# Designing a nanobody against a *Riemerella columbipharyngis* protein

The target is the Por secretion system C-terminal sorting domain-containing protein of *Riemerella columbipharyngis*.

Target sequence: MGQHIPSKSAVLLNNDPPVLMAYPNPAKDIIMLKANDPSIKIKNISFYSIIGVKAMELTVNQTYVEARLDRLQPGKYLVRYTLSDNTQSVKQIIKQ

Starting nanobody, numbered sequentially along the chain: QVQLQESGGGLVQPGGSLRLSCAASGLTPSTVYVGWFRQAPGKEREFVAMIWWSGGSTDYADSVKGRFTISRDNGKNTVYLQMDSLKPEDTAVYYCAALTLEAGLGGGGELYMSWGQGTQVTVSS

In silico complex, binder last:
């Protein structure tokens, strides 16, 4: 059986927008937040109930944010975020 | 504006099945999810199921997991809730809902919910 070793050509650049990493998930009293690109800072983070009621908001300009959840009821939350490249999106987390 | 219209409610015996439909109009690329909530008389409106509009993953309340299935029509803005093995405690008005991300001024935005008018589901012998 013959063997073929393909040649390598140019590496294509990936321009996917960064996403917020949130851990641990589930979280108890504290959740750590950062973008998956270390050059990207977090500008705004808002926690919403699953029905869209805002429960908490942080306006920052930091690469790594530690958010305290001790005042939130246990349950599922939607985290709306804005990153320094103007990416805006939503991530689900679970508060224990 | 987002408009949601439910259909498919009715009277069914325990162990039976119904399929609810939600016809949605005015959805945008910033739609976060479309889903179902329900409200029994004298109780708070509770989450049932949702489908994330990007990517199509689904989530369910524990009370309906394994019995209910949410889905969407390919290429259309119609969302379905297949309800199997129905129990009397599933009796409620079922609401379709859509959650939308509003791009905010100054980097702070809001999520807002749009609601349908509701469809009655009654599970009784």
């Amino acid at each position: 059986m013959g063997q073929h070793i393909p040649s390598k050509s140019a590496v294509l650049l990936n321009n996917d927008p960064p996403v917020l990493m949130a851990y641990p998930n589930p979280a108890k009293d504290i959740i750590m937040l950062k973008a998956n690109d270390p050059s990207i800072k977090i500008k705004n983070i808002s926690f919403y109930s699953i029905i869209g009621v805002k429960a908490m908001e942080l306006t920052v300009n930091q690469t790594y944010v530690e958010a305290r959840l001790d005042r939130l009821q246990p349950g599922k939350y939607l985290v709306r975020y804005t990153l320094s490249d103007n990416t805006q999106s939503v991530k689900q987390i679970i508060k224990q | 504006q987002v408009q949601l219209q439910e259909s498919g409610g009715g009277l069914v015996q325990p162990g039976g099945s119904l399929r609810l439909s939600c016809a949605a109009s005015g959805l945008t690329p910033s739609t976060v999810y479309v889903g179902w909530f329900r409200q029994a008389p004298g109780k708070e409106r509770e989450f049932v199921a949702m489908i994330w509009w990007s990517g199509g993953s689904t989530d369910y309340a524990d009370s309906v997991k394994g019995r209910f299935t949410i889905s969407r029509d390919n290429g259309k803005n119609t969302v379905y809730l297949q309800m199997d093995s129905l129990k009397p405690e599933d009796t409620a008005v079922y609401y379709c809902a859509a959650l939308t991300l509003e791009a905010g001024l100054g980097g702070g935005g809001e999520l807002y919910m749009s609601w349908g008018q509701g469809t009655q589901v009654t599970v009784s012998s």

Every structure here is computed, and every change in binding is a prediction rather than a measurement.

## Step 1

What does G107N do in the binder's CDR3?

Predicted binding is about the same, so the starting design remains the running best. Asn107 keeps the glycine's hydrogen bond to target Thr82, which uses the binder's backbone and needs no particular side chain. Binder Trp52 loses contact with target Val90.

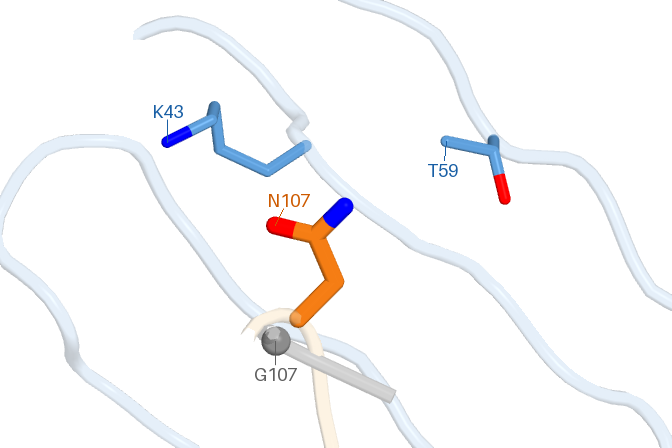
G107N near target Lys43 and Thr59, with the old side chain gray, the new one orange and target residues blue. In every panel, a dashed line is a polar contact in that particular model; only those that persist from model to model count as bonds in the text.

## Step 2

How do Y33N in CDR1 and L101Q in CDR3 fare together?

The variant is predicted to bind far worse and is dropped. Tyr33 donates a hydrogen bond to the backbone of target Ile50, and Leu101 rests against target Arg80. Asparagine may be too short for the first job and glutamine too polar for the second, but the variant has no reliable placement to inspect.

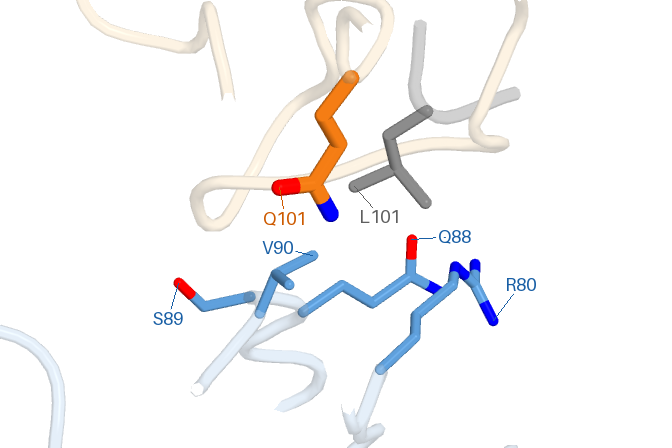
L101Q with target Arg80, Gln88, Ser89 and Val90.

## Step 3

What follows from G108Q and E110S, both in CDR3?

The modelled interaction hardly changes, and neither is kept. Gln108, like glycine, only grazes target Arg80. Ser110 gives up the glutamate's hydrogen bond to target Tyr48 and salt bridge with target Lys54, which suggests these links contribute little.

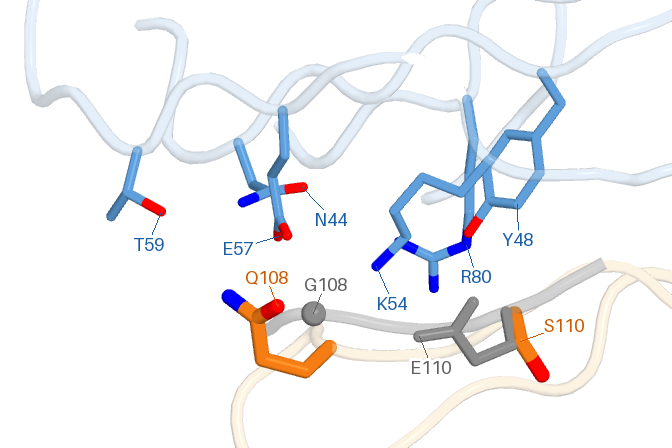
G108Q and E110S with target Tyr48, Lys54 and Arg80.

## Step 4

What happens with D59T in CDR2 and M113W in CDR3?

Predicted binding is weaker, so both are discarded. Asp59 forms a salt bridge with target Lys76 and a hydrogen bond to target Gln92, while Met113 lies against target Ile51. Threonine removes the charge and tryptophan adds bulk. Either could be responsible, and the new pose is too uncertain to tell.

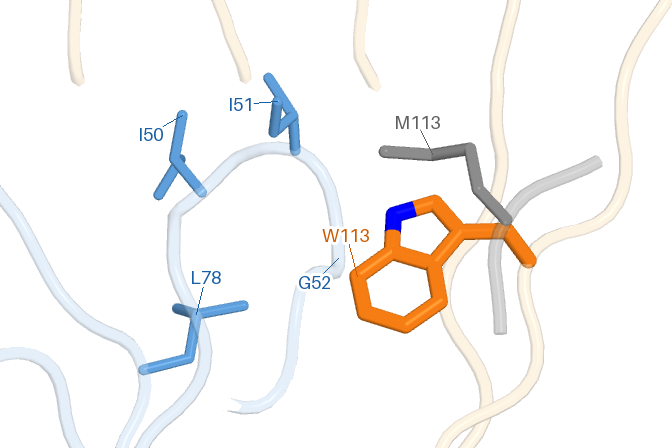
M113W with target Ile50, Ile51, Gly52 and Leu78.

## Step 5

How does CDR3 respond to L99V with G107L?

The variant is expected to bind about as well, and the running best stands. Leu99 only brushes target Gly52 and Leu78, and valine still brushes Leu78. Leu107 retains the backbone bond to target Thr82 and adds contact with target Lys43, while binder Tyr33 gains packing on Leu78. The extra contacts bring no net benefit.

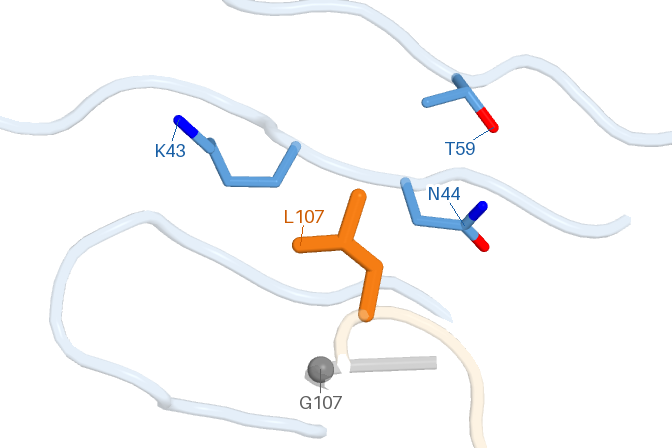
G107L with target Lys43, Asn44 and Thr59.

## Step 6

What comes of the CDR3 pair A103G and M113P?

Predicted binding holds level, and the pair is set aside. Position 103 makes no lasting contact with either side chain. Proline touches target Ile51 more lightly than methionine, and binder Trp52 loses target Val90, so neither snug contact seems essential.

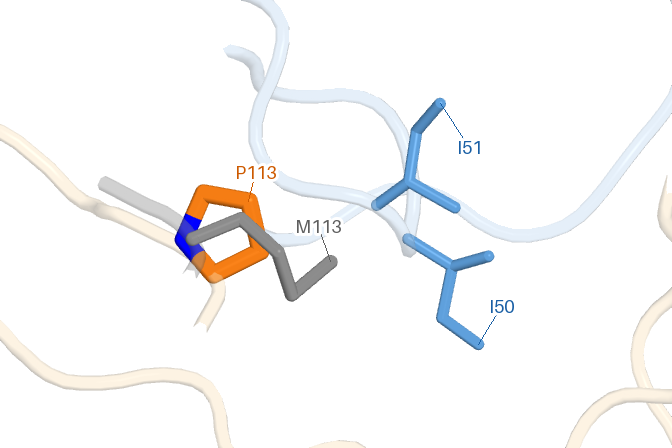
M113P with target Ile50 and Ile51.

## Step 7

What is the effect of E102Y in CDR3?

The variant is expected to be a stronger binder and becomes the running best. Neither glutamate nor tyrosine holds a steady contact with the target. Binder Tyr33 gains packing on target Leu78, but that also happens in step 5 without benefit, so the contacts do not explain the gain.

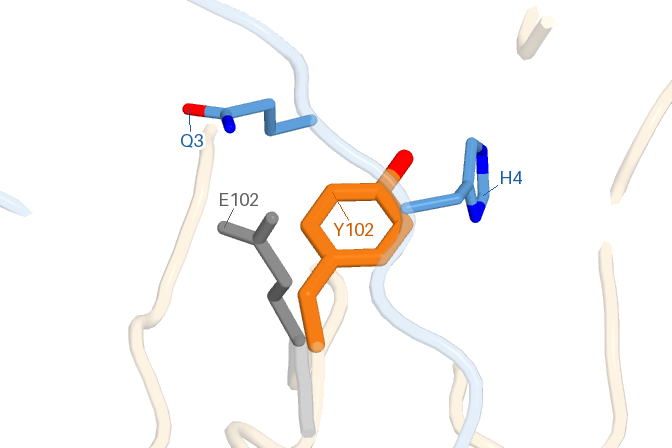
E102Y with target Gln3 and His4.

## Step 8

With Tyr102 in place, what do W52Y in CDR2 and L99P in CDR3 do?

The modelled interaction gets much weaker, and both are rejected. Trp52 spreads across target Leu78, Val90 and Gln92, whereas the smaller tyrosine offers only a hydrogen bond to Gln92. Pro99 still skims Leu78, and the binder shifts. Lost hydrophobic coverage is a plausible cause, though proline may also distort CDR3.

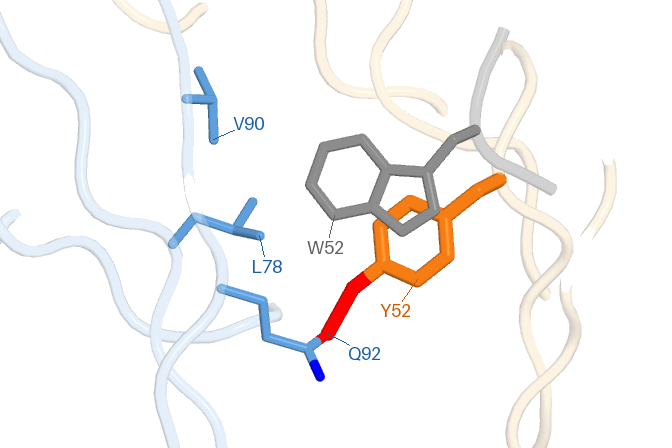
W52Y with target Leu78, Val90 and Gln92.

## Step 9

How do two CDR3 tyrosines, L99Y and G104Y, fare?

Predicted binding is far weaker, leaving the running best unchanged. Leu99 sits at the edge of target Gly52 and Leu78, and Gly104 just reaches target Gln88. Light contact need not mean spare room, and either ring might crowd the loop. No trustworthy pose is available to check this.

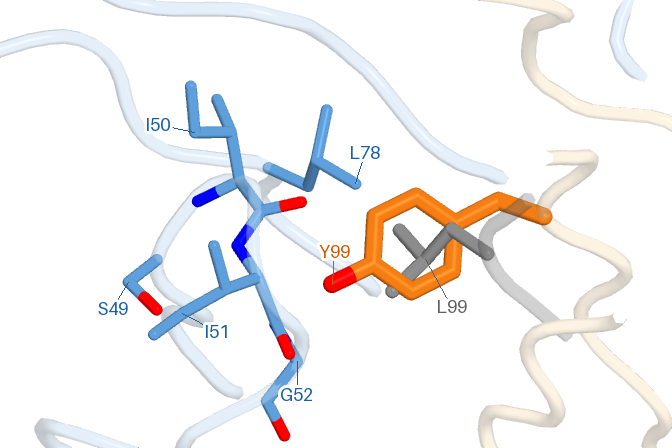
L99Y with target Ile50, Ile51, Gly52 and Leu78.

## Step 10

What about W52I in CDR2 with E110I in CDR3?

This variant is predicted to bind much worse and is dropped. By now Glu110 only grazes target Tyr48, Lys54 and Arg80, and its replacement is tolerated in step 3. Suspicion therefore falls on position 52, where isoleucine is hydrophobic but probably too small to span target Leu78, Val90 and Gln92. The new pose is unresolved, and neither mutation is isolated.

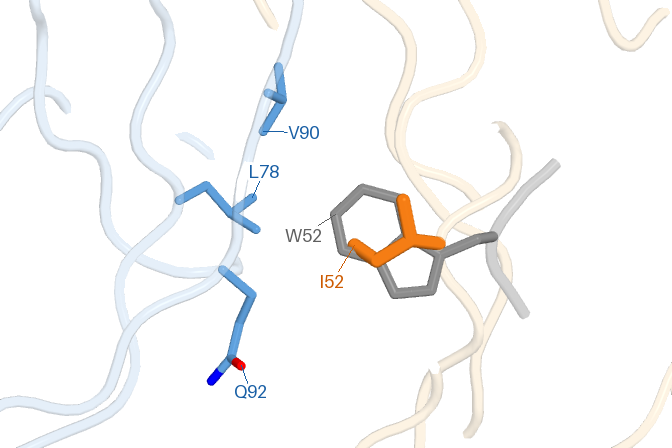
W52I with target Leu78, Val90 and Gln92.

## Step 11

What does M113P do alone in CDR3?

Predicted binding is essentially unchanged, so Met113 stays. Proline again reduces packing on target Ile51 to a light touch, supporting the idea that a long side chain is unnecessary here.

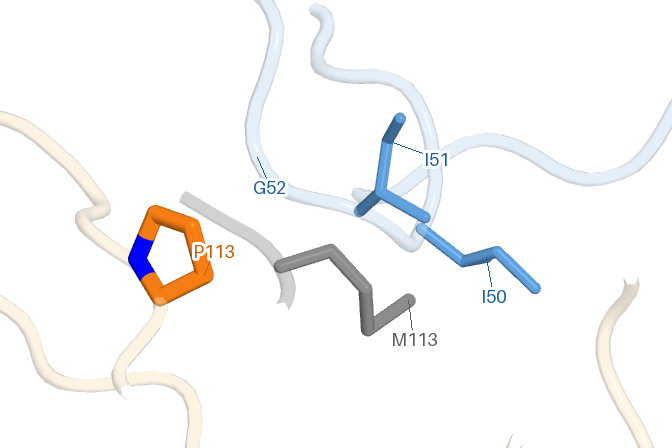
M113P with target Ile50, Ile51 and Gly52.

## Step 12

What results from V32L in CDR1 and L105R in CDR3?

The variant is expected to be a far weaker binder and is discarded. Leu32 contacts target Val90 as valine does, and position 105 has no steady partner before or after. Binder Gly107 gains a backbone bond to target Gln88, but binder Tyr33 and Trp52 lose target Leu78 and Val90, respectively. The larger leucine may disturb its aromatic neighbors, though arginine's charge could also matter.

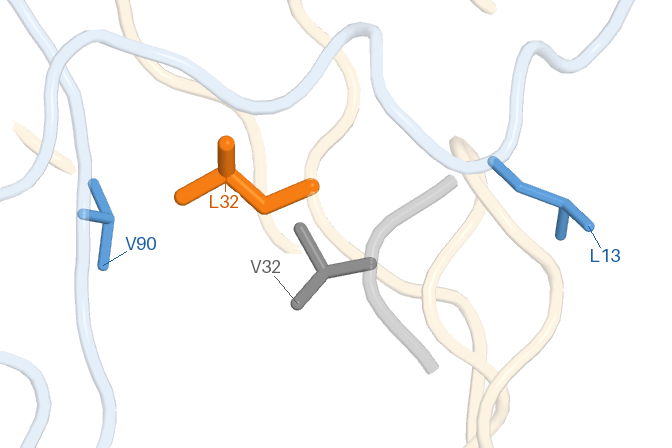
V32L with target Leu13 and Val90.

## Step 13

How does P29S in CDR1 combine with M113P in CDR3?

The modelled interaction gets stronger, and both join Tyr102 in the running best. Pro29 brushes target Leu13, and serine brushes Leu12 too. Pro113 lightly touches target Ile51 and Gly52.

Binder Ser30 gains a hydrogen bond to the backbone of target Val11, binder Ser54 gains one to target Asn15, and framework Arg45 settles against Ile51. Binder Gly107 loses its bond to target Thr82. Since M113P alone is neutral, P29S appears to matter, perhaps by freeing CDR1, though it may need Pro113 as a partner.

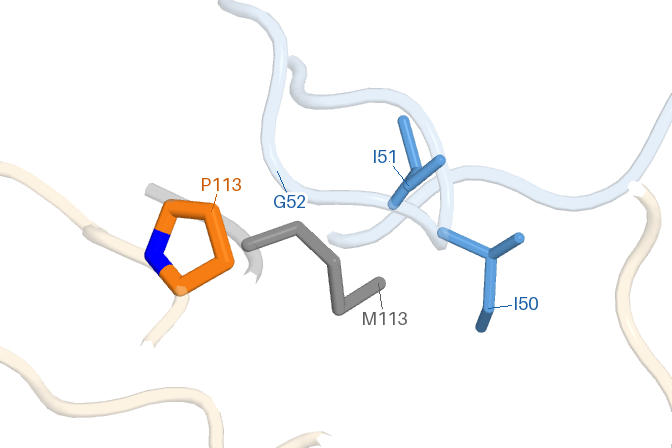
M113P with target Ile50, Ile51 and Gly52.

## Step 14

What do T100K and Y112Q do in CDR3?

The variant is predicted to bind worse, and neither is kept. Thr100 grazes target Ala10 and Tyr112 lies against target His4 and Ile5, while their replacements have no steady partners. The binder moves, gaining contacts from Leu101 to target Ser89 and from Gly107 to target Thr82. It loses the Ser30 and Ser54 hydrogen bonds and Trp52's contact with target Val90. Which mutation drives this is unclear.

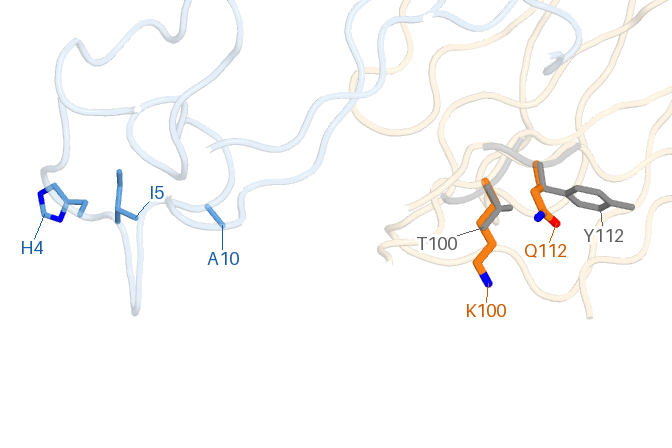
T100K and Y112Q with target His4, Ile5 and Ala10.

## Step 15

What is the effect of T31Y in CDR1?

Predicted binding is much weaker, so Thr31 stays. Threonine just touches target Leu13, while tyrosine finds no stable partner. The binder shifts, bringing its Tyr33 against target Ile50 but losing all three contacts gained by Ser30, Arg45 and Ser54 in step 13. The ring seems not to fit that arrangement.

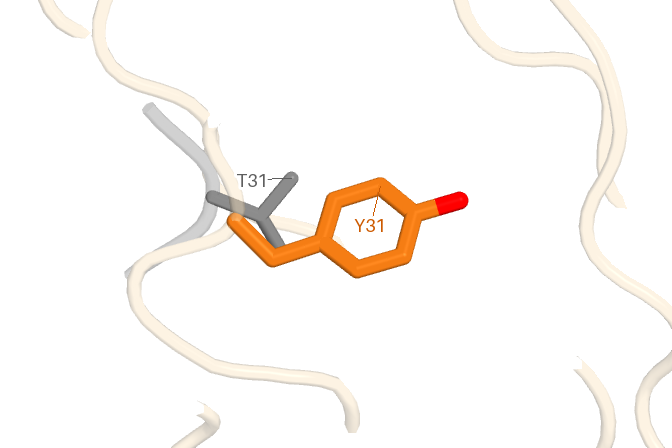
T31Y, with no target residue close enough to be drawn.

## Step 16

How do L101V and L111Y fare in CDR3?

The modelled interaction gets far weaker, and the pair is rejected. Leu101 makes a backbone-to-backbone bond with target Val11 and nestles among Val11, Leu13, Arg80 and Gln88. Leu111 bonds through its backbone to target Tyr48 and fits against Tyr48, Leu78, Arg80 and Val90. Valine may underfill the first site or tyrosine overfill the second, but the variant cannot be placed with confidence.

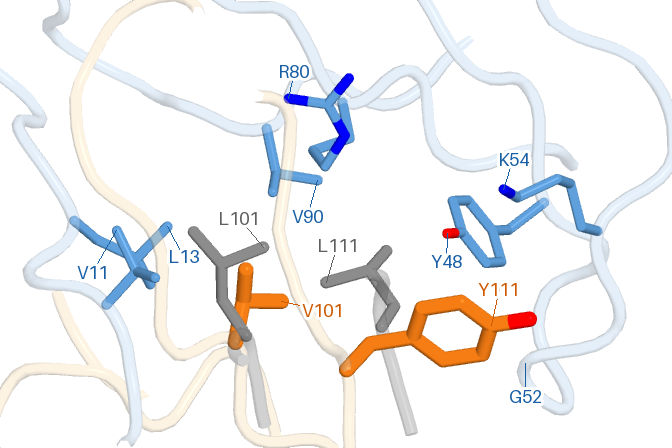
L101V and L111Y with target Val11, Leu13, Tyr48, Arg80 and Val90.

## Step 17

What follows from W52D in CDR2 and L111R in CDR3?

The variant is expected to be a much weaker binder and is dropped. Trp52 and Leu111 both cover target Leu78 and Val90, so the mutations put charges on a hydrophobic patch, with Arg111 also near target Arg80. Burying charge is a likely cost, although no dependable pose emerges.

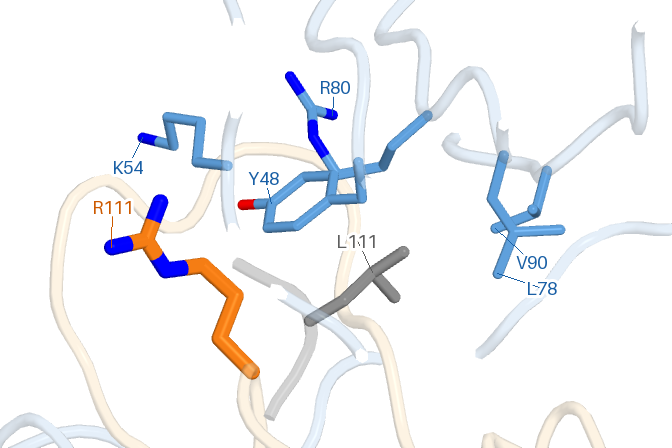
L111R with target Tyr48, Leu78, Arg80 and Val90.

## Step 18

What do G108P and Y112K do in CDR3?

The variant is predicted to bind better and becomes the running best. Gly108 only skims target Asn44, Arg80, Thr82 and Gln88, whereas proline presses against Asn44 and may stiffen the loop. Lys112 gives up tyrosine's contacts with target His4 and Ile5, so their loss alone probably does not explain step 14. As the binder shifts, its Ser30, Phe47 and Trp52 lose contacts with target Val11, Ile50 and Val90, respectively. Neither mutation can be credited separately.

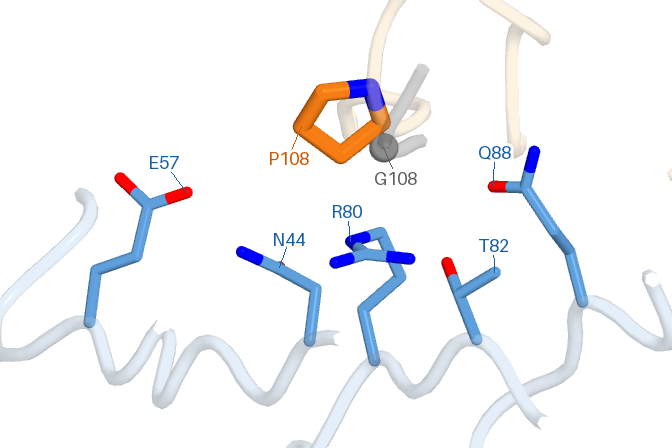
G108P with target Asn44, Arg80, Thr82 and Gln88.

## What this target wants

The best design overall carries P29S, E102Y, G108P, Y112K and M113P. It has a confidently modelled interface and is predicted to bind far better than the start.

Final sequence: QVQLQESGGGLVQPGGSLRLSCAASGLTSSTVYVGWFRQAPGKEREFVAMIWWSGGSTDYADSVKGRFTISRDNGKNTVYLQMDSLKPEDTAVYYCAALTLYAGLGGPGELKPSWGQGTQVTVSS

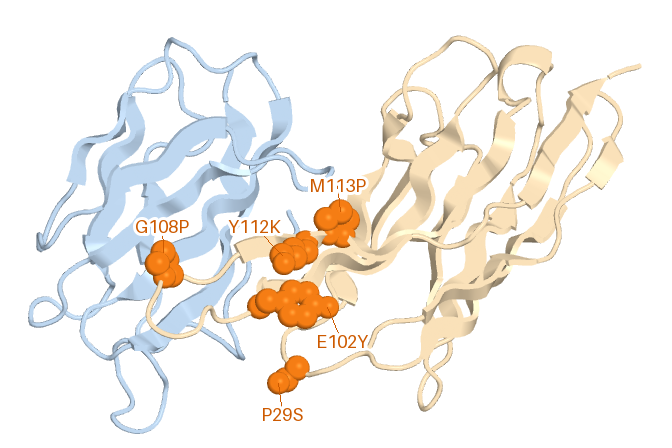
The final complex, with the target pale blue, the binder pale orange and side chains that differ from the start as orange spheres.

The predictions favor hydrophobic coverage of the target's strands around Tyr48, Leu78 and Val90. The binder supplies a broad tryptophan at 52, valine at 32, and leucines at 101 and 111, both also lying against target Arg80. Binder Tyr33 covers Leu78 and bonds to the target's Ile50 backbone. Nonpolar surfaces of binder Phe37, Arg45, Met50 and Trp115 surround the target's Ile50–Ile51 loop.

Polar links complete the modelled interface. Binder Asp59 pairs with target Lys76, the backbone of Gly109 bonds to target Arg80 and Gln88, and that of Leu111 bonds to target Tyr48. The favored loops have Tyr102, Ser29 with Pro113, and Pro108 with Lys112, while positions 107 and 110 look tolerant in the starting design.

The predictions argue against tyrosine at binder position 31. Less certainly, because these mutations come in pairs, they also discourage shrinking Trp52 or Tyr33, resizing Leu101 or Leu111 or making them polar, removing the charge at 59, and adding bulk at 32, 99, 104 or 113.